Researcher: The target is RuvA, a Holliday junction branch migration subunit from Salinibacter ruber: MIDYVSGTLVDKTTDSALVDVNGLGYRVHVPTSTYKRLPDTDEEVTLHTYHYLREDDESLYGFATKAERTVFETMTGVSRVGPKLALSALSAMTPTELRDHVMEGDKSRLTQISGVGTKTADRLIVELRDRLADLDVLEDTSPLSGGSDARAEARADALEALTELGLSKADAERSIRQVLRDNAGIQSADELVRRALKADQE

The starting design is an antibody Fv: VH: QVQLQESGPGLVRPSQTLSLTCTVSGYSISSDYYWSWVRQPPGRGLEWIGYIYYSGSTTYNPSLKSRVTMLRDTSKNQFSLRLSSVTAADTAVYYCARDDYYYTSGDYYEPFDYWGQGSLVTVSS VL: DIQMTQSPSSLSASVGDRVTITCRASQSISSYLNWYQQKPGKAPKLLIYAASSLQSGVPSRFSGSGSGTDFTFTISSLQPEDIATYYCQQDYDTPLTFGQGTKVEIK

This is the structural model for those sequences.
């Protein structure tokens, strides 16, 4: 099972990315939302992937965020919901928007997904309501955007520092998540640690 | 094999309630699909009345919504139609049918794949 | 409501003729269009779904095409058993709606 691909972006189209990983070229199918976040060709890219394997079909799907991948997995696990419908949904709306429309039973918004009529919208609402209720929105707010290595390094350093200061890994991650929800632009490990410690005490 | 069979009175007086039952064999109505009623006045076209989704959710044709109720009895594997305040305009052959949905980018299934034989209901004074 | 306008309302053709029936939706329905055959005293029978997909067990002389608002149903070579009324039906939005029907007869 391929959980991610990380390498050089060789080529991109509106629905795919070709990623070179040490001489192996992976063609990864992506929703429009992930395409818009791809860097220029010849730059480094990391995509969260889902390896779609059936007896006579093998495809690799890729996403800028883990929330998008979770939605894709959740949707393709529903009877009569396949990869193409799941990609269309993610191309039309964010994971948060999809969850909210499903939870609210908003058929008119769901029919904005390409090729989704009223009957398909009814099925999505019924089948996905319980499955999307617990979607972790932090994964959607921590985007896999190109060139944000400093932010990723700051988060890793902050996590390490908080655990060295005595927080459990779970508590440290929760505190950092809360700080980033409130202050998405922080790029200093020291500032993340300071704010996370304050949030944990409160 | 999946089979659908309509049953109910063939004659109803004006202003009374038309009641029909569809008995389904070979498939559980609570497992999947849309379970529909469609009618056809003699010598005329088809009119969709409404459906019950397998979850129990109902949707009715707005032109009939104020007069239509659909119910199901999952223990008998039956779903039913009630149409109140009938007039001669409600004289028709009434069909029950199983329906599905489709999505054209390769994720689709056949609609209206099983029909009952139809039951003529006459509204006459 | 999405209105389905079917043309012609009736036609008469010889065995072996190509028969064409059109169906127009009052708004785009993508490819959510079905074609049914109905013989007297019988329930409708699905022939074509998703505008162009042939139902299992249906002869290949039947075909459909179109998307958006304009759809066409064709019998490539009319047979005696094809005497029936044909209906288009949109499956995009509720209320589900049918065309008024086209009666096909043999000359």
């Amino acid at each position: 099972m391929i959980d991610y691909v990380s390498g050089t972006l060789v080529d991109k189209t509106t629905d795919s990315a070709l990623v070179d990983v040490n001489g192996l070229g992976y063609r990864v199918h992506v929703p429009t939302s992930t395409y818009k976040r791809l860097p220029d060709t010849d730059e480094e890219v990391t995509l969260h992937t889902y390896h779609y394997l059936r007896e006579d079909d093998e495809s690799l799907y890729g996403f800028a965020t883990k929330a998008e991948r979770t939605v894709f997995e959740t949707m393709t696990g529903v009877s009569r919901v396949g990869p193409k419908l799941a990609l269309s949904a993610l191309s039309a709306m964010t994971p948060t928007e999809l969850r909210d429309h499903v939870m609210e039973g908003d058929k008119s918004r769901l029919t904005q997904i390409s090729g989704v009529g009223t009957k398909t919208a009814d099925r999505l609402i019924v089948e996905l309501r319980d499955r999307l209720a617990d979607l972790d929105v932090l994964e959607d707010t921590s985007p896999l955007s190109g060139g944000s290595d400093a932010r990723a390094e700051a988060r890793a350093d902050a996590l390490e520092a908080l655990t060295e200061l005595g927080l459990s890994k779970a508590d440290a991650e929760r505190s950092i998540r809360q700080v980033l929800r409130d202050n998405a632009g922080i790029q200093s490990a020291d500032e993340l640690v300071r704010r996370a410690l304050k949030a944990d005490q409160e | 094999q999946v089979q659908l069979q309509e049953s109910g009175p063939g004659l109803v007086r004006p202003s009374q309630t038309l009641s029909l039952t569809c008995t389904v064999s070979g498939y559980s109505i609570s497992s999947d699909y849309y379970w529909s009623w469609v009618r056809q006045p003699p010598g005329r076209g088809l009119e969709w009345i409404g459906y019950i989704y397998y979850s129990g959710s109902t949707t009715y044709n707005p032109s009939l919504k104020s007069r239509v109720t659909m119910l199901r009895d999952t223990s008998k594997n039956q779903f039913s139609l009630r149409l109140s305040s009938v007039t001669a305009a409600d004289t028709a052959v009434y069909y029950c049918a199983r329906d599905d949905y489709y999505y054209t980018s390769g994720d689709y299934y056949e609609p209206f794949d099983y029909w009952g034989q139809g039951s003529l209901v006459t509204v006459s004074s | 409501d999405i209105q389905m306008t079917q043309s012609p309302s009736s036609l008469s053709a010889s065995v072996g003729d190509r028969v064409t029936i059109t169906c127009r939706a009052s708004q785009s329905i993508s490819s959510y269009l079905n074609w049914y055959q109905q013989k007297p005293g019988k329930a409708p029978k699905l022939l074509i779904y998703a505008a162009s997909s042939l139902q299992s067990g249906v002869p290949s002389r039947f075909s459909g095409s179109g998307s958006g608002t304009d759809f066409t149903f064709t019998i490539s070579s009319l047979q005696p058993e094809d005497i029936a009324t044909y209906y288009c039906q949109q499956d995009y939005d509720t209320p589900l709606t049918f065309g008024q029907g086209t009666k096909v007869e043999i000359k």

How does it sit?

Modeller: Every structure here, and every gain, loss or neutral effect, is computed rather than measured. Numbering is sequential along each chain; binder residues are marked heavy or light, and the rest are RuvA's.

Heavy Asp32 and heavy Asp100 form salt bridges with RuvA's Arg80, while heavy Asp99 and light Asp91 pair with Lys119. Binder tyrosines pack around this basic patch.

Researcher: What does asparagine in place of heavy Tyr51 do?

Modeller: It is predicted to impair binding. The tyrosine lies against Lys119 and hydrogen-bonds to Asp122. Asparagine is probably too short for that, though the variant has no reliable pose.

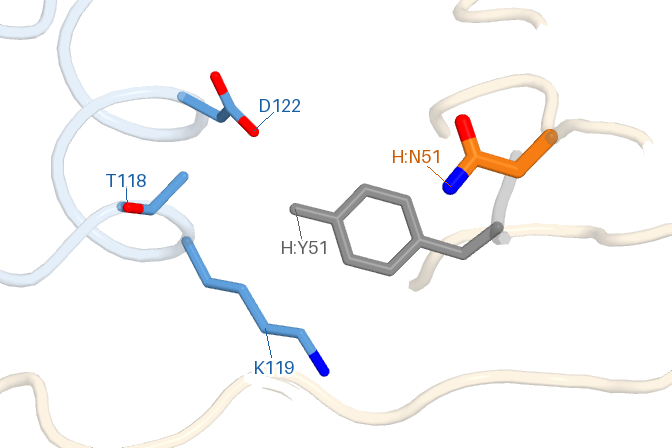
Asparagine (orange) in place of heavy Tyr51 (gray), with RuvA's Thr118, Lys119 and Asp122 in blue. The close-ups each come from a single predicted structure, whose polar contacts are dashed; some don't hold up in repeat predictions, and the text doesn't count them.

Researcher: And proline in place of heavy Thr104?

Modeller: That is expected to enhance affinity slightly, making it the current lead. Threonine has no steady contact and proline only grazes Gly115, so loop stiffening may be responsible.

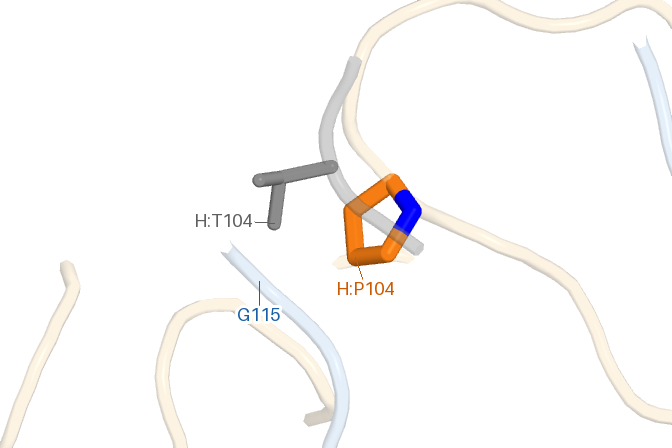
Proline in place of heavy Thr104, with Gly115.

Researcher: Threonine in place of heavy Tyr108?

Modeller: Predicted binding is about unchanged, and the tyrosine stays. Neither residue steadily touches RuvA. Nearby changes may cancel: heavy Asp107 gains a salt bridge to Arg54 but leaves Gly82.

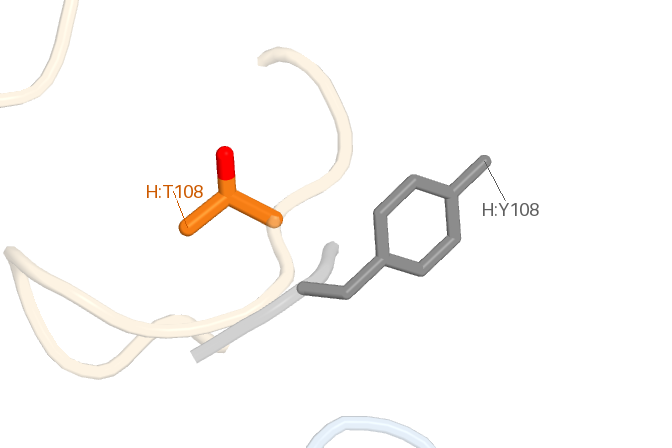
Threonine in place of heavy Tyr108, with the old binder overlaid on the new pose.

Researcher: What about histidine in place of light Asp91, with tyrosine in place of light Thr94?

Modeller: By the model, this variant is far less likely to bind. It cannot be placed confidently. The threonine has no steady contact, so losing the aspartate's bridge to Lys119 is a plausible cause, but neither substitution is isolated.

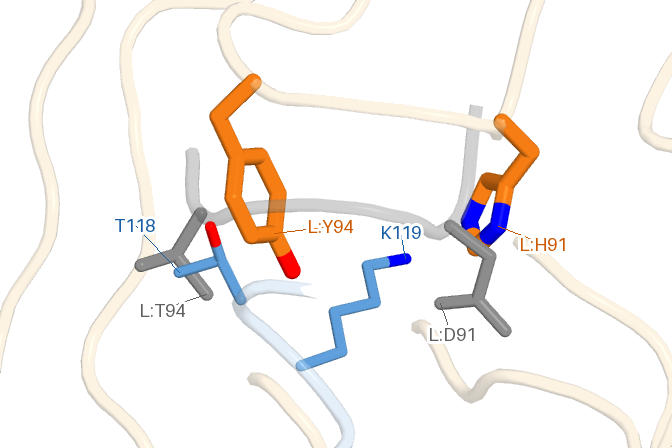
Light His91 and light Tyr94 substitutions, with Thr118 and Lys119.

Researcher: Tryptophan in place of heavy Tyr101, with aspartate in place of heavy Glu110?

Modeller: The pair is predicted to stabilize the complex and joins the current lead. Tryptophan gives up Lys119 and a hydrogen bond to Arg80's backbone, but reaches Val81 and Leu85 and hydrogen-bonds to Thr120. The aspartate brushes Arg80. Extra hydrophobic packing may help, though the gain belongs to the pair.

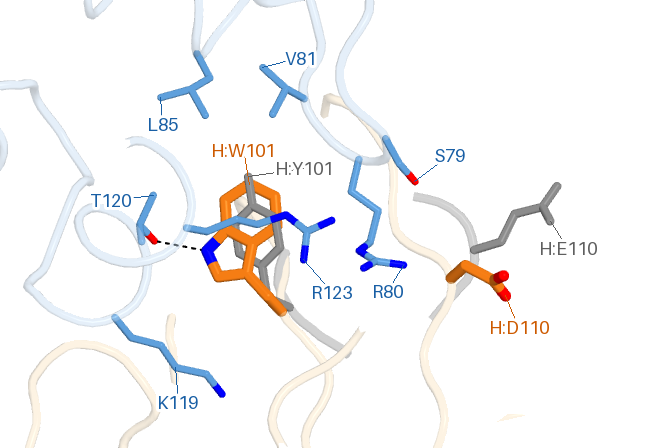
Heavy Trp101 and heavy Asp110 substitutions, with Arg80, Val81, Leu85 and Thr120.

Researcher: Isoleucine in place of both heavy Ser57 and heavy Tyr114, plus histidine in place of light Asp91?

Modeller: Together they are expected to reduce affinity. Heavy Ile57 only skims Asp122 and Val126, and heavy Ile114 makes no steady contact. Histidine replaces the Lys119 salt bridge with a faint touch, which may explain the loss.

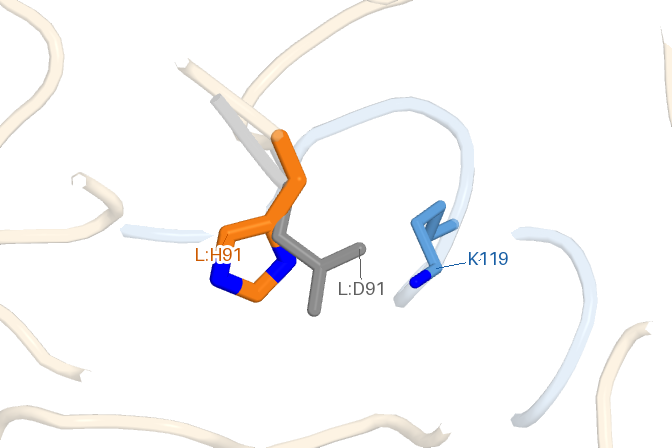
Histidine in place of light Asp91, with Lys119.

Researcher: Lysine in place of heavy Ser57, histidine in place of light Asp91 and tyrosine in place of light Thr94?

Modeller: These are predicted to destabilize the complex greatly. In the current lead, light Thr94 hydrogen-bonds to Thr118, so that bond is at risk along with the Lys119 bridge. No dependable pose emerges.

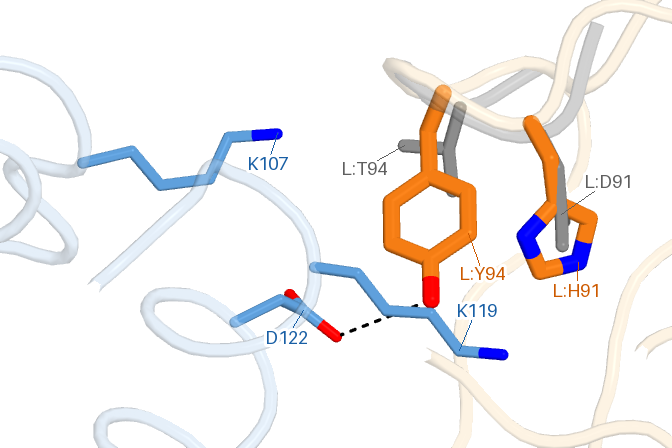
Light Tyr94 and light His91 substitutions, old binder overlaid, with RuvA's Lys107, Lys119 and Asp122.

Researcher: Arginine in place of heavy Ser55, with histidine in place of light Asp91?

Modeller: Binding becomes much less likely, by the model. The serine rests on Val126 and the aspartate pairs with Lys119; their replacements cannot be located reliably. A more positive binder may suit this basic site poorly.

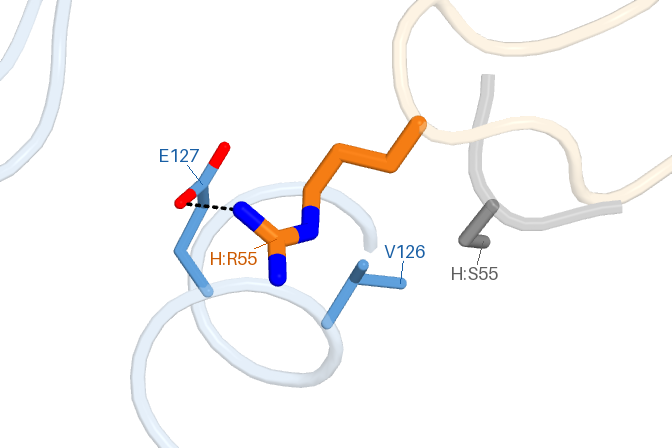
Arginine in place of heavy Ser55, with Val126 and Glu127.

Researcher: Tyrosine in place of heavy Trp101, with histidine in place of light Asp91?

Modeller: This is predicted to impair binding severely. It removes both the indole lying against Val81 and Leu85 and a charge partner of Lys119, and the resulting pose is uncertain.

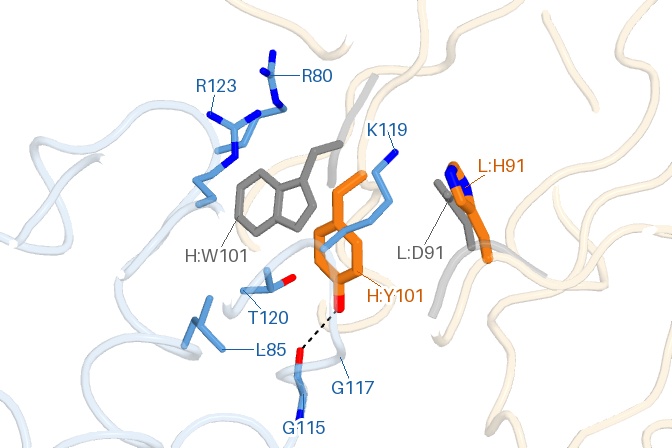
Heavy Tyr101 and light His91 substitutions, with Arg80, Leu85, Lys119 and Arg123.

Researcher: Those same substitutions, plus threonine in place of heavy Pro104 and isoleucine in place of heavy Tyr114?

Modeller: This variant is expected to enhance affinity and becomes the current lead. The pose shifts: heavy Tyr103 reaches Arg54 and Asp57, while heavy Asp32 loses its bridge to Arg123. Heavy Tyr101 rests only on Arg80, and light His91 hardly meets Lys119. Neither added substitution steadily contacts RuvA, so they presumably act through loop shape.

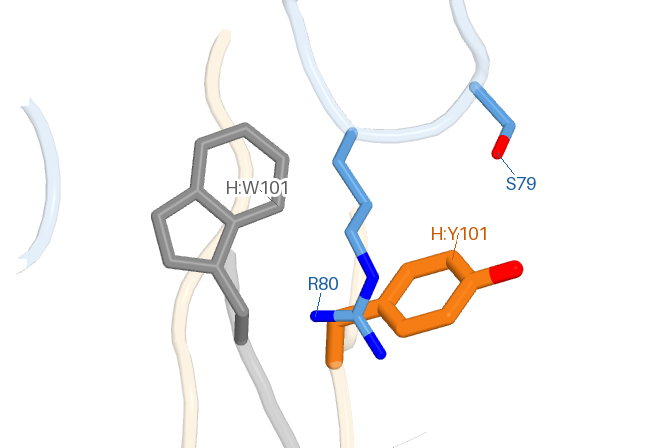
Tyrosine in place of heavy Trp101, old binder overlaid, with Ser79 and Arg80.

Researcher: Threonine in place of heavy Tyr108, alanine in place of heavy Pro111 and serine in place of light His91?

Modeller: A large drop in affinity is expected. In the shifted lead, heavy Tyr108 hydrogen-bonds to Arg54 and covers Ser79 through Gly82, so removing it probably matters more now. Without a trustworthy pose, the substitutions are hard to disentangle.

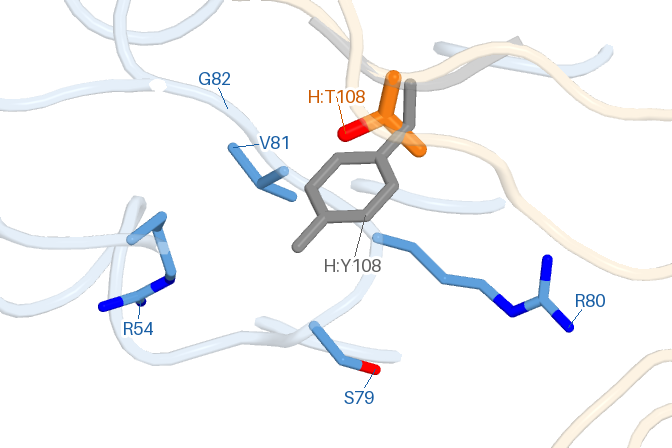
Threonine in place of heavy Tyr108, with Arg54 and Ser79 through Gly82.

Researcher: Methionine in place of heavy Asp110, with leucine in place of light Gln27?

Modeller: The pair is predicted to destabilize the complex sharply, leaving no convincing pose. The glutamine has no steady contact, whereas the aspartate now bridges Lys119 and Arg123. Methionine's lack of charge is the likelier cause.

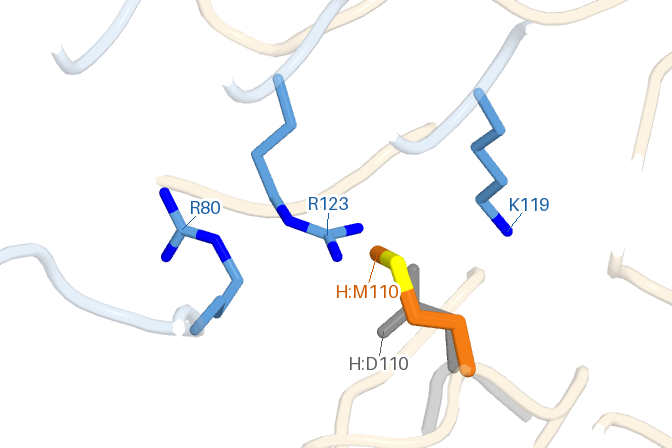
Methionine in place of heavy Asp110, with Arg80, Lys119 and Arg123.

Researcher: Isoleucine in place of heavy Ser57, with alanine in place of heavy Pro111?

Modeller: They are predicted to improve binding, and both enter the current lead. Neither old residue steadily contacts RuvA, and of the new ones only isoleucine grazes Val126. The benefit may be indirect: heavy Asp99 gains a bridge to Arg80 and heavy Tyr34 a hydrogen bond to Arg123, although heavy Tyr54 releases Glu127.

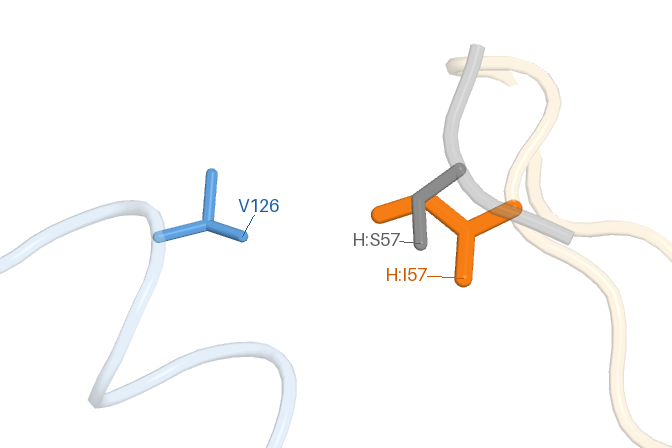
Isoleucine in place of heavy Ser57, with Val126.

Researcher: Glutamine in place of heavy Tyr108?

Modeller: That alone is expected to reduce affinity greatly. Tyrosine hydrogen-bonds to Arg54 and lies across Arg80, Val81 and Gly82. Glutamine merely brushes Arg80 and Arg123, and the binder moves, suggesting that the ring anchors this pose.

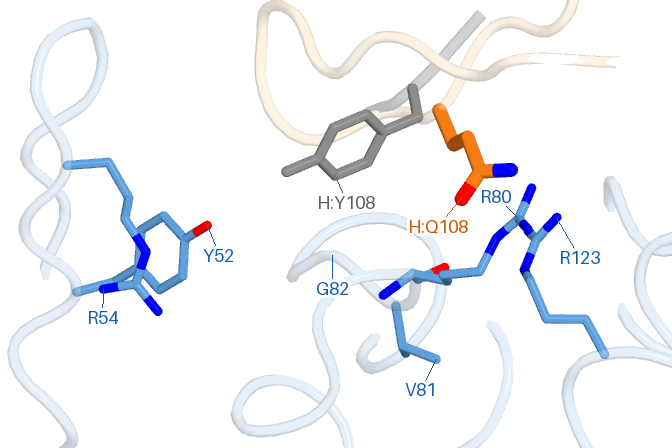
Glutamine in place of heavy Tyr108, with Arg54, Arg80, Val81, Gly82 and Arg123.

Researcher: Arginine in place of heavy Ser55, glycine in place of heavy Ser105 and tryptophan in place of light Tyr32?

Modeller: By the model, binding is about as likely as before, so none is kept. Arginine gains a salt bridge to Glu127, glycine loses a backbone hydrogen bond to Lys84, and tryptophan, like tyrosine, touches only lightly. These effects may offset each other.

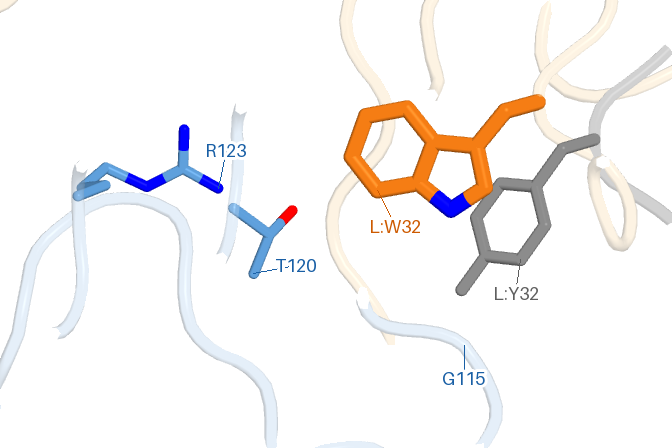
Tryptophan in place of light Tyr32, with Gly115, Thr120 and Arg123.

Researcher: And glycine in place of heavy Ser105 by itself?

Modeller: Predicted stability hardly changes, and the serine stays. The hydrogen bond to Lys84 again fades to a slight touch, so it appears dispensable or compensated elsewhere.

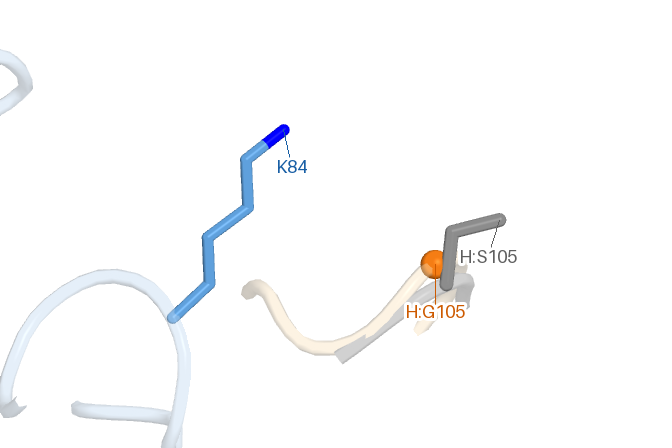
Glycine in place of heavy Ser105, with Lys84.

Researcher: Histidine in place of heavy Ile57, with tyrosine in place of light Thr94?

Modeller: Expected affinity is much the same, so the current lead stands. Where threonine grazes Thr118, tyrosine packs against Lys119 and hydrogen-bonds to Asp122. However, histidine leaves Val126, and heavy Tyr34 loses its hold on Lys119 and Arg123, perhaps cancelling the gain.

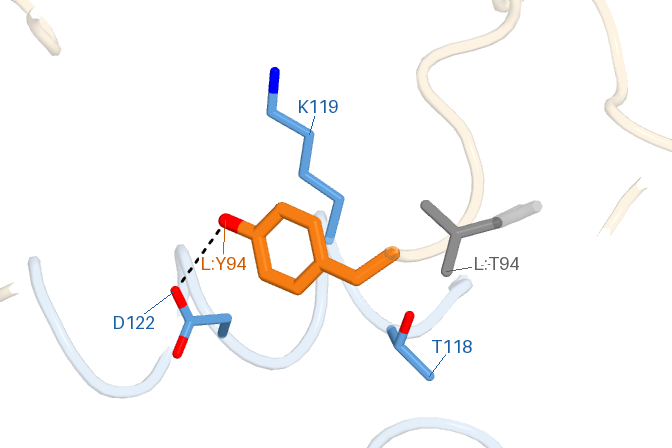
Tyrosine in place of light Thr94, with Thr118, Lys119 and Asp122.

Researcher: Which design is best overall?

Modeller: The one carrying heavy Ile57, heavy Ala111, heavy Ile114 and light His91, predicted to bind far better than the start: VH: QVQLQESGPGLVRPSQTLSLTCTVSGYSISSDYYWSWVRQPPGRGLEWIGYIYYSGITTYNPSLKSRVTMLRDTSKNQFSLRLSSVTAADTAVYYCARDDYYYTSGDYYDAFDIWGQGSLVTVSS VL: DIQMTQSPSSLSASVGDRVTITCRASQSISSYLNWYQQKPGKAPKLLIYAASSLQSGVPSRFSGSGSGTDFTFTISSLQPEDIATYYCQQHYDTPLTFGQGTKVEIK

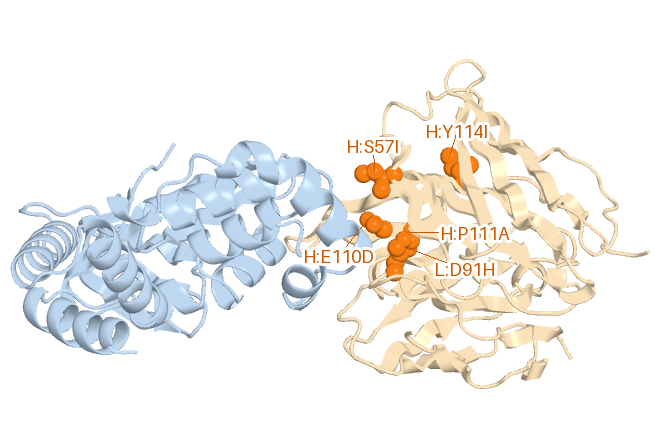
The final complex, with RuvA pale blue, the binder pale orange and side chains that differ from the start as orange spheres.

Researcher: What does this target want from a binder?

Modeller: The predictions favor carboxylates facing its basic patch, surrounded by aromatic rings. Heavy Asp99 and heavy Asp110 pair with Arg80 and Lys119. Heavy Tyr108 covers Arg80 through Gly82, heavy Tyr103 meets Arg54 and Asp57, and heavy tyrosines 34, 51, 53 and 101 pack against the basic side chains. Light Tyr92 and light Asp93 add hydrogen bonds to Gly115 and Thr118.

They argue against shrinking heavy Tyr51 or, in the final pose, losing the ring of heavy Tyr108 and probably the charge of heavy Asp110. Light His91 ends up hydrogen-bonded to Lys119, but its introduction is favored only in the combination that shifts the pose. Avoid carrying a substitution from one pose to another and assuming it will behave the same.